# Editing a minibinder against a bacterial tetraphosphatase

The target was a bacterial bis(5'-nucleosyl)-tetraphosphatase (symmetrical), an enzyme that splits diadenosine tetraphosphate into two molecules of ADP. The site was a patch of helices and loops, where lysines and arginines lay among acidic, aromatic and aliphatic side chains.

Target sequence, possibly a single domain of the enzyme: MSEIEKMVREFTESRLSATRLEHVRRVVETIETVATARDLDVIQARTAAWLHDAAKEEKKGSFKDLVERGEIEIDDETFETPKLWHGFHAAYWGRTKFAIDNEDLLEAVRYHPTGAPGMSDYGQALFIADYCEPGREIPGTAEIVETAKSDLNAAALRVVEEKIRYVRENKGKEPHSRSIAYRKWLIDGQSN

Starting design, an 87-residue minibinder with four helices: GQAEIYREMRRILDELRRAGDPPEERRQLLRFARGEAEQGERVAAEDAIAQLIADLKREAAQDPEAAPSLRESVRILNMVMYDLDVY

A model of the two together, with the target as the first chain:
């Protein structure tokens, strides 16, 4: 596991611009805080964080080729939303370049931009850390990270609601249906 | 919404241009803010925004009278950075 984290880190460092890499470093630090407090495998959490944006600056044609060859399976709504492709591409690299067979880690990476119903604690931790890393300077995210230390679902719900609100108010459209389903799953999971 | 934060970024850049000779990365950022950027220019725009944020924070730390306005500009630029990630 620690050798795999090092390999993934070095790969990501080789692929990203300085600004994007600094975001990744802050996500790694933030997910480590959450994972430690939640008694998750910190090496696994950091590895997911290092991997999550590795494909962020990839050309669209390379992703399309992988989908057309059947190497990456993707739903139609996501295929029509190129800003979501890097999660699927990075998860593919996790499996094919690094022999990662841990589906909780791959799922976390694949769906980190939207969330997904039924995500493991690693997926929830990455979803939270990607939004809450302090370099984004989004108001209220320090409190979300504190909430995550005791209640991952409550923290994830705050994040998905803020992201949904942003898309509606600032992009003037509905968010991806996976985010809507994730919000519902989180709400339903809080019911007795 | 989205149009508003890019209009505000253009306003910030125009104010800085009047204050002095803009470097090439700021001219590229202005094209980006107008919706005229190529894909490669978008990656360069992230780096340019990050550098501008750092510069404005240094200025705000050194000029208490200008600090509230400079912090508002930083807030707007951070919103643009987030907007680049959002689908």
């Amino acid at each position: 596991m620690s050798e795999i984290e090092k390999m993934v880190r070095e790969f990501t460092e080789s692929r990203l611009s300085a600004t994007r890499l600094e975001h990744v470093r802050r996500v790694v630090e933030t997910i480590e805080t959450v994972a430690t407090a939640r008694d998750l495998d910190v090496i696994q959490a950091r590895t997911a964080a290092w991997l999550h944006d590795a494909a962020k600056e990839e050309k669209k044609g390379s992703f399309k080729d992988l989908v057309e060859r059947g190497e990456i399976e993707i739903d139609d709504e996501t295929f029509e939303t190129p800003k979501l492709w890097h999660g699927f591409h990075a998860a593919y690299w996790g499996r094919t370049k690094f022999a990662i067979d841990n589906e909780d880690l791959l799922e976390a990476v694949r769906y980190h931009p939207t969330g997904a119903p039924g995500m493991s604690d690693y997926g929830q931790a990455l979803f939270i850390a990607d939004y809450c890393e302090p370099g984004r300077e989004i108001p209220g995210t320090a409190e979300i990270v504190e909430t995550a230390k005791s209640d991952l679902n409550a923290a994830a719900l705050r994040v998905v609601e803020e992201k949904i609100r942003y898309v509606r108010e600032n992009k003037g459209k509905e968010p991806h249906s996976r985010s809507i389903a994730y919000r519902k799953w989180l709400i339903d999971g809080q019911s007795n | 919404g989205q149009a508003e934060i890019y209009r505000e970024m253009r306003r910030i850049l125009d104010e800085l241009r009047r204050a002095g000779d803009p470097p090439e990365e700021r001219r590229q950022l202005l094209r980006f803010a107008r919706g005229e950027a190529e894909q490669g220019e978008r990656v360069a725009a992230e780096d340019a925004i990050a550098q501008l944020i750092a510069d404005l924070k240094r200025e705000a730390a050194q000029d208490p009278e200008a600090a509230p306005s400079l912090r508002e500009s930083v807030r707007i630029l951070n919103m643009v950075m987030y907007d680049l990630d959002v689908y």

Each design was made by editing the best design so far and was then compared with it. All structures and effects on binding were computed, and none was measured.

## The N-terminus and helix 3

The first design carried G1S, at the flexible tip of the binder, where the glycine only grazed the target's N170. Computed binding stayed about the same, and the starting design was retained. The serine made equally faint contact with N170, so its hydroxyl apparently found nothing useful to do.

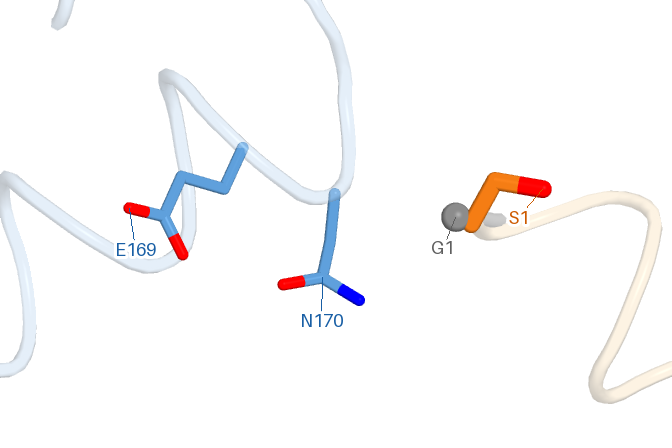
G1S near the target's E169 and N170, with the old side chain in gray, the new one in orange and target residues in blue. Dashes in these pictures mark polar contacts in a single prediction; a bond that most other predictions lack is treated as absent in the text.

R42E reversed a charge on helix 3, where the arginine had no lasting contact with the target. This design was predicted to bind more tightly and became the best design so far. The glutamate just reached the target's K83, while the binder's D83 lost a backbone hydrogen bond to that lysine. A negative charge probably suited the neighborhood of K83 better than a positive one, even without close contact.

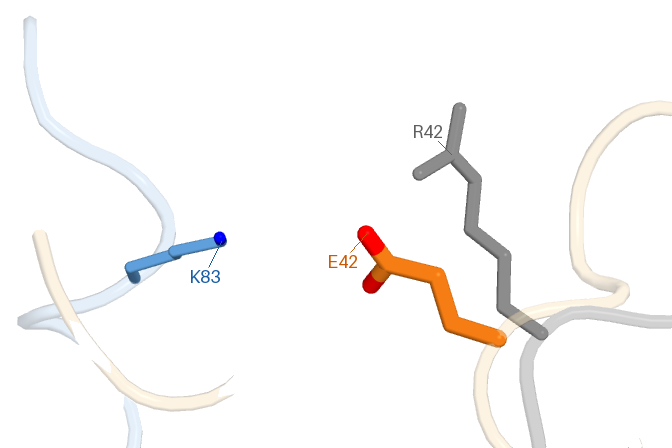
R42E beside the target's K83.

## The acidic and aromatic face of helix 4

D85H replaced an aspartate that formed salt bridges with the target's R20, K56 and R136. Computed binding fell sharply, and the edit was dropped. The histidine only brushed those residues. Being mostly neutral, it presumably could not stand in for a carboxylate within such a concentration of positive charge.

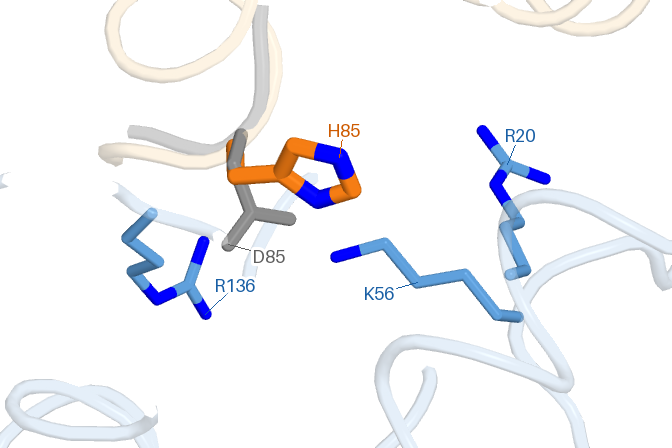
D85H with the target's R20, K56 and R136.

Y82E/D85V changed the same aspartate along with the binder's Y82, whose ring rested against the target's Y131, I138 and Y166. By the model, this design was far less likely to bind, and it was set aside. The binder could not be placed reliably on the target, so no new contacts could be read. Losing the aromatic packing and losing the salt bridges were both plausible causes, but their shares could not be separated.

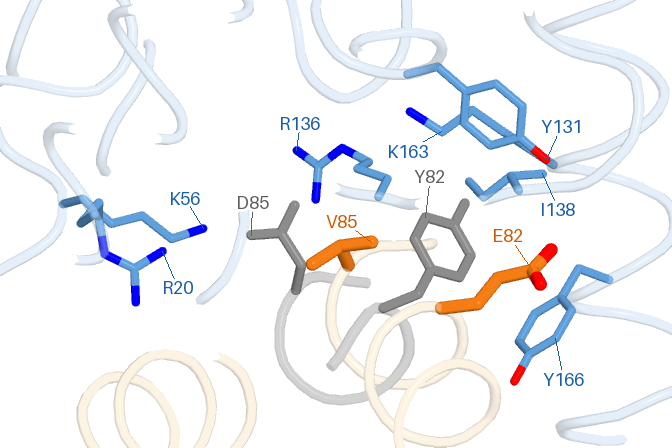
Y82E/D85V with the target's R20, K56, Y131, R136, I138 and Y166.

## Helix 2, away from the contact surface

E25Q removed a negative charge from helix 2, at a residue with no persistent partner on the target. The edit was predicted to be harmless, but it brought no gain and was not kept. The glutamine also stayed clear of the target, which probably explained the indifference.

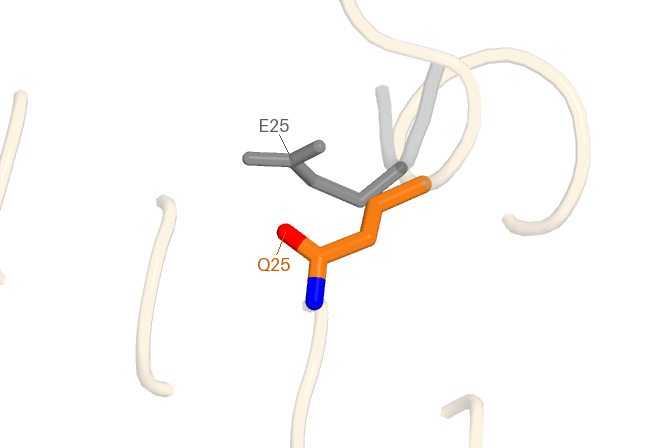
E25Q, with no target residue near enough to draw.

## The C-terminal loop and the contacts around the target's T19 and R20

V86I enlarged a residue in the binder's C-terminal loop. The valine lay against the target's Y166 and K171, and its backbone hydrogen-bonded to the target's K83. The design was predicted to bind more weakly, so valine stayed. Isoleucine packed against the target's K163, Y166 and V167 and gave up the backbone bond. Helix 3 contacts shifted too, with the binder's D47 trading a hydrogen bond to the target's T19 for a salt bridge with R20. The bulkier branched side chain may have nudged the binder into a poorer fit.

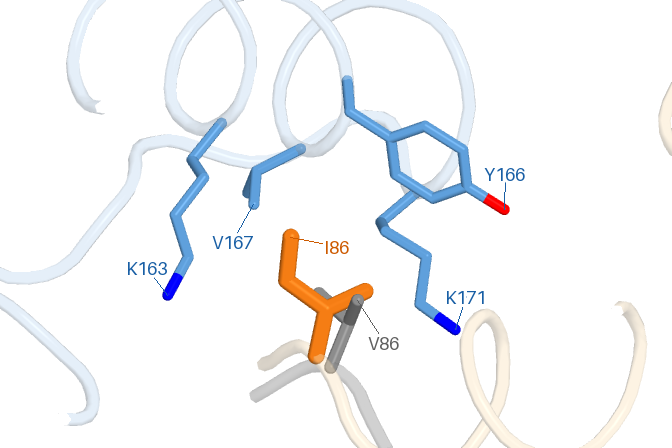
V86I among the target's K163, Y166, V167 and K171.

On helix 3, E46D shortened a glutamate that formed a salt bridge with the target's R20 and sat near the like charge of its E57. Computed binding went down, and the edit was discarded. The aspartate still paired with R20, and the binder's D47 joined it, but D47 left the target's T19 and approached E57. The salt bridge from the binder's K57 to the target's E137 also disappeared. Reaching R20 with a shorter side chain seemed to pull other contacts out of register.

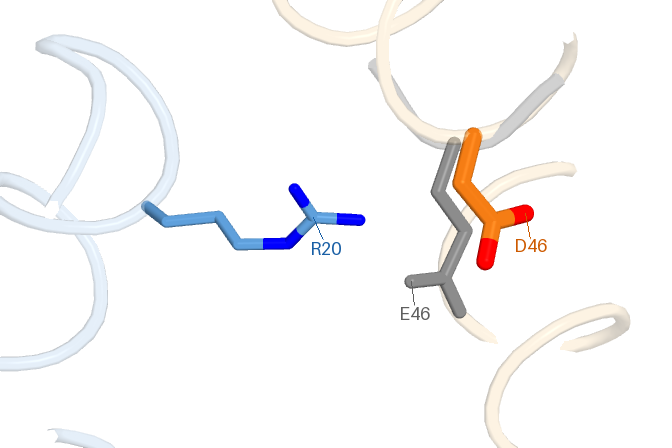
E46D and the target's R20, with the old binder laid onto the new pose.

M81Q put a polar amide on helix 4, in place of a methionine that only skimmed the target's T19. The edit was predicted to be very harmful and was not adopted. Glutamine touched T19 just as lightly, while the binder's Y87 lost its backbone hydrogen bond to the target's K173. The local contacts did not explain so large an effect, though methionine may have supported the binder's own helix packing.

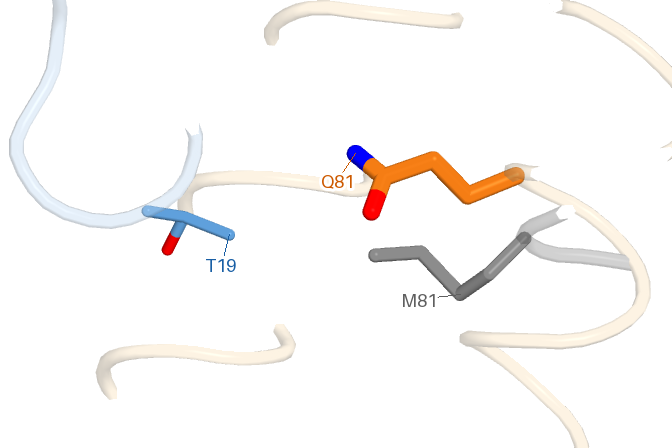
M81Q next to the target's T19.

## Around the target's Y166 and N170

G1S/Y82F combined an edit at the binder's tip, which lay loosely by the target's E169 and N170, with removal of the hydroxyl from the tyrosine packed against the target's Y131, I138 and Y166. Predicted binding was essentially unchanged, and neither edit was carried forward. Both new residues kept the contacts of the old ones, and the binder's D83 regained its backbone hydrogen bond to the target's K83.

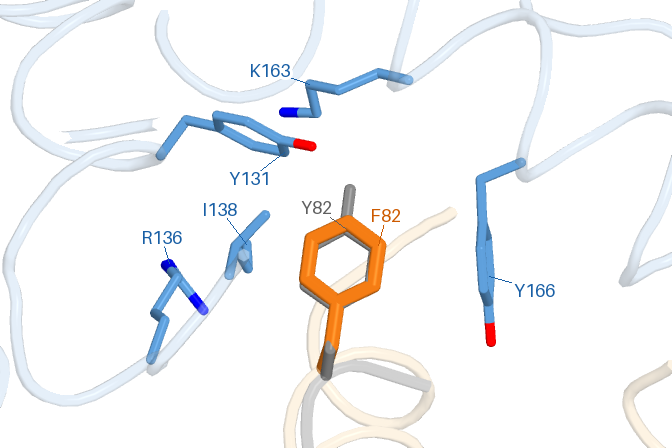
Y82F in the G1S/Y82F design, with the target's Y131, R136, I138, K163 and Y166.

Y82F was then made alone, changing only the ring that met the target's Y131, I138 and Y166. Computed binding again held level, and the best design so far kept its tyrosine. Phenylalanine nestled against the same residues, suggesting that the ring did the work here and the hydroxyl was dispensable.

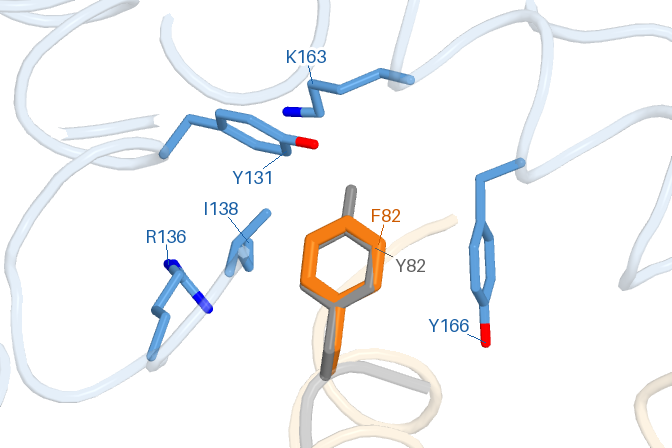
Y82F alone, with the target's Y131, R136, I138, K163 and Y166.

Q2S/V86E edited both ends of the binder. Q2 shared a backbone-to-backbone hydrogen bond with the target's N170, and V86 contacted the target's K83, Y166 and K171. Computed binding went up, and both edits joined R42E in the best design so far.

The serine kept the bond to N170 and added another to that residue's backbone. The glutamate formed a salt bridge with the target's K163, lay along Y166 and V167, and made a backbone hydrogen bond to K171. Isoleucine had also reached K163, but glutamate could answer its charge, which may explain their different fates. Neither edit was tested alone, however, so the gain belonged to the pair.

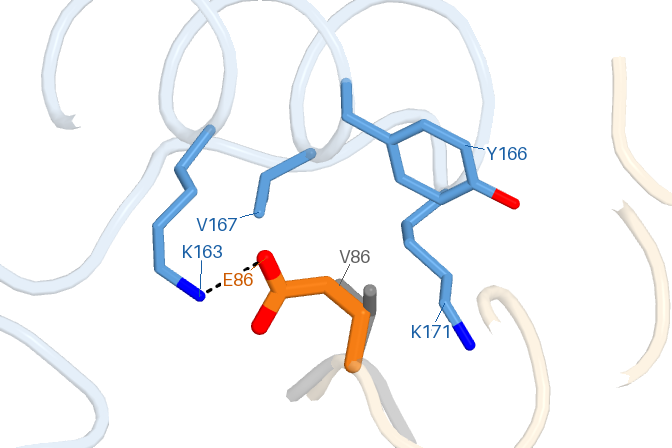
V86E in the Q2S/V86E design, with the target's K163, Y166, V167 and K171.

N78S/Y82K altered neighboring turns of helix 4. N78 hydrogen-bonded to and leaned on the target's E137, while Y82 now touched the target's R136 as well as Y131, I138 and Y166. The design was predicted to bind far more weakly and was dropped. Serine still touched E137 but lost the hydrogen bond. Lysine hydrogen-bonded to Y131 and packed against I138 and Y166, and the binder's D83 lost its salt bridge with the target's K171. A flexible cation was probably a poor substitute for a ring beside R136, although either edit could have done the damage.

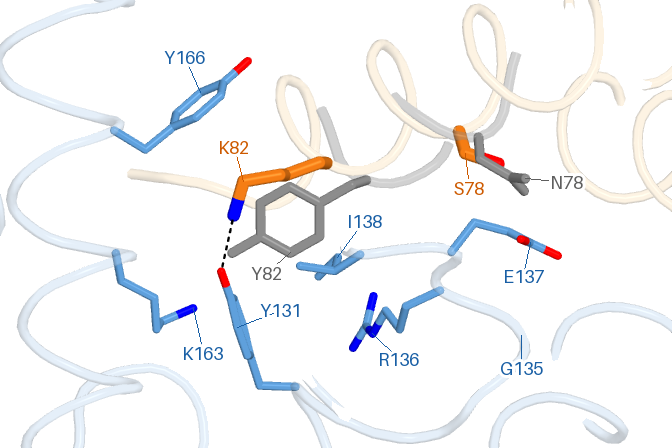
N78S/Y82K with the target's Y131, R136, E137, I138 and Y166.

S2R/D83P replaced the serine bonded to the target's N170 and a helix 4 aspartate. That aspartate packed against and hydrogen-bonded to the target's Y166, and held its K171 through a salt bridge and a backbone bond. The model made this design much less likely to bind, and neither edit was kept. No trustworthy arrangement of the complex emerged. Proline removed a charge and may have distorted the helix, but the arginine could also have contributed.

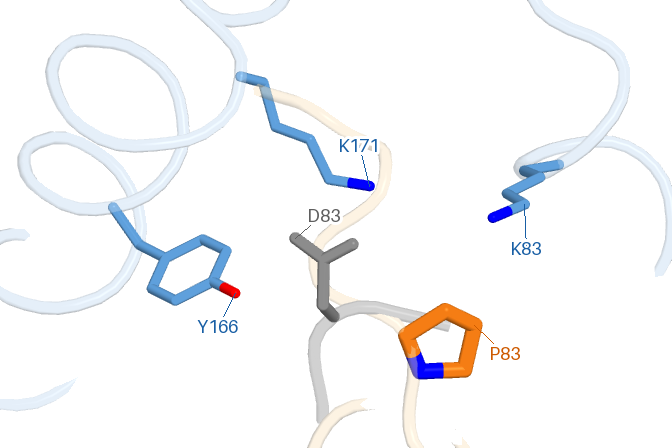
D83P with the target's K83, Y166 and K171, the variant laid onto the earlier design's pose.

## The terminal tyrosine

Y87T shrank the binder's C-terminal residue. The tyrosine was surrounded by the target's T81, L84, V167, K173, P175 and H176, with hydrogen bonds involving backbone atoms to K173 and H176. The edit was predicted to be harmful, and tyrosine was retained. Threonine offered only a hydrogen bond to the target's K171, and the binder's neighboring E86 lost contacts with V167 and K171. The small side chain probably could not span the surface that the ring had covered.

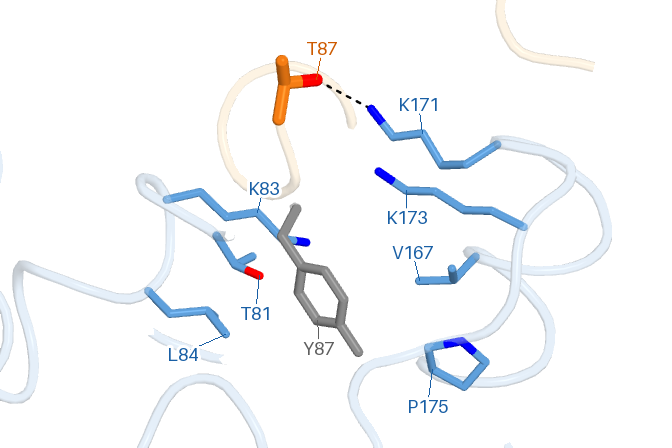
Y87T with the target's T81, L84, V167, K171, K173 and P175.

## Charges on helices 3 and 2

K57H exchanged the helix 3 lysine that formed a salt bridge with the target's E137. Computed binding dropped steeply, so the lysine stayed. Histidine made no stable contact with the target. Shorter and largely uncharged, it was likely unable to hold E137 as lysine had.

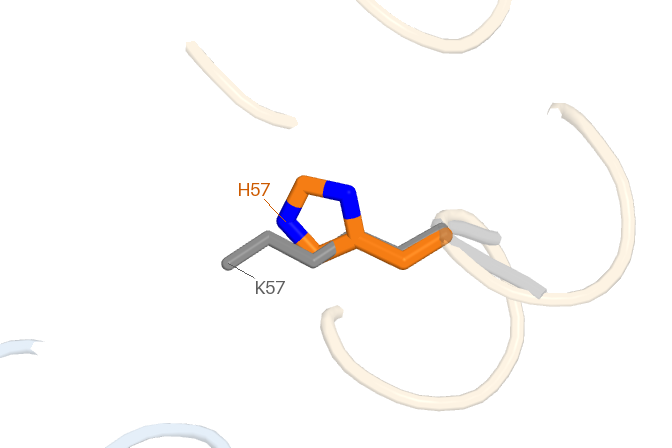
K57H, with the old binder laid onto the new pose and no target residue near enough to draw.

E36R reversed a charge on helix 2, where the glutamate had no sustained contact with the target. This design was predicted to bind far more tightly and became the best design so far. The arginine had no steady partner on the target either, but other helix 2 residues gained one. The binder's R26 hydrogen-bonded to the target's N170, and its R34 bonded to the N170 backbone despite nearing the positive charge of the target's K171. Meanwhile the binder's S2 let go of N170. The effect appeared indirect, perhaps through a changed balance of charge that repositioned helix 2 side chains, and the contacts did not fully account for its size.

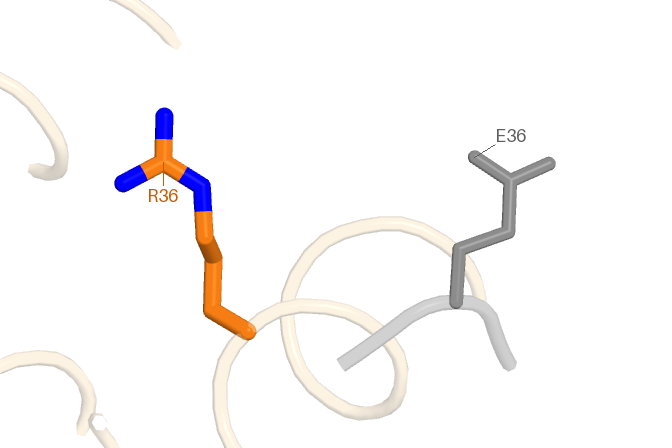
E36R, with the old binder laid onto the new pose and no target residue within drawing range.

## The whole interface

The best design overall carried Q2S/E36R/R42E/V86E. It was predicted to bind far more tightly than the starting design, with a confidently modelled interface in which the binder's E42 formed salt bridges with the target's R20 and K83.

Final sequence: GSAEIYREMRRILDELRRAGDPPEERRQLLRFARGRAEQGEEVAAEDAIAQLIADLKREAAQDPEAAPSLRESVRILNMVMYDLDEY

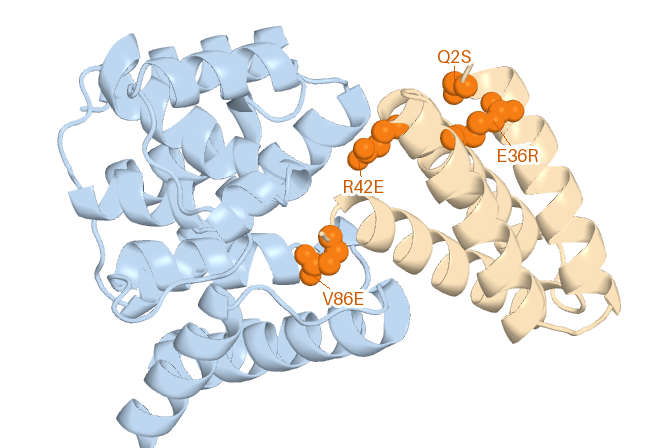
The final complex, with the target in pale blue, the binder in pale orange and the side chains that differ from the start as orange spheres.

The predictions favored an interface carried largely by helix 4 and the C-terminal loop. They favored an aromatic ring at binder position 82, either tyrosine or phenylalanine, against the target's Y131 and Y166, and a large side chain such as tyrosine at position 87. Acidic binder residues suited the target's basic ones. The evidence was clearest for D85, beside the target's K56 and R136, and extended to E42 and to E46, where glutamate did better than the shorter aspartate. The binder's D83 and E86 paired with the target's K171 and K163, though their support came from combined edits, as did that for S2 and N78.

The target's acidic E137 was best met by lysine at binder position 57. The model also preferred methionine at 81 and arginine at 36, although they made little or no direct contact. By these predictions, the edits to avoid were those that put histidine in place of a salt-bridging residue, traded an anchoring ring for a small or charged side chain, or placed glutamine at 81, isoleucine at 86 or, less certainly, proline at 83.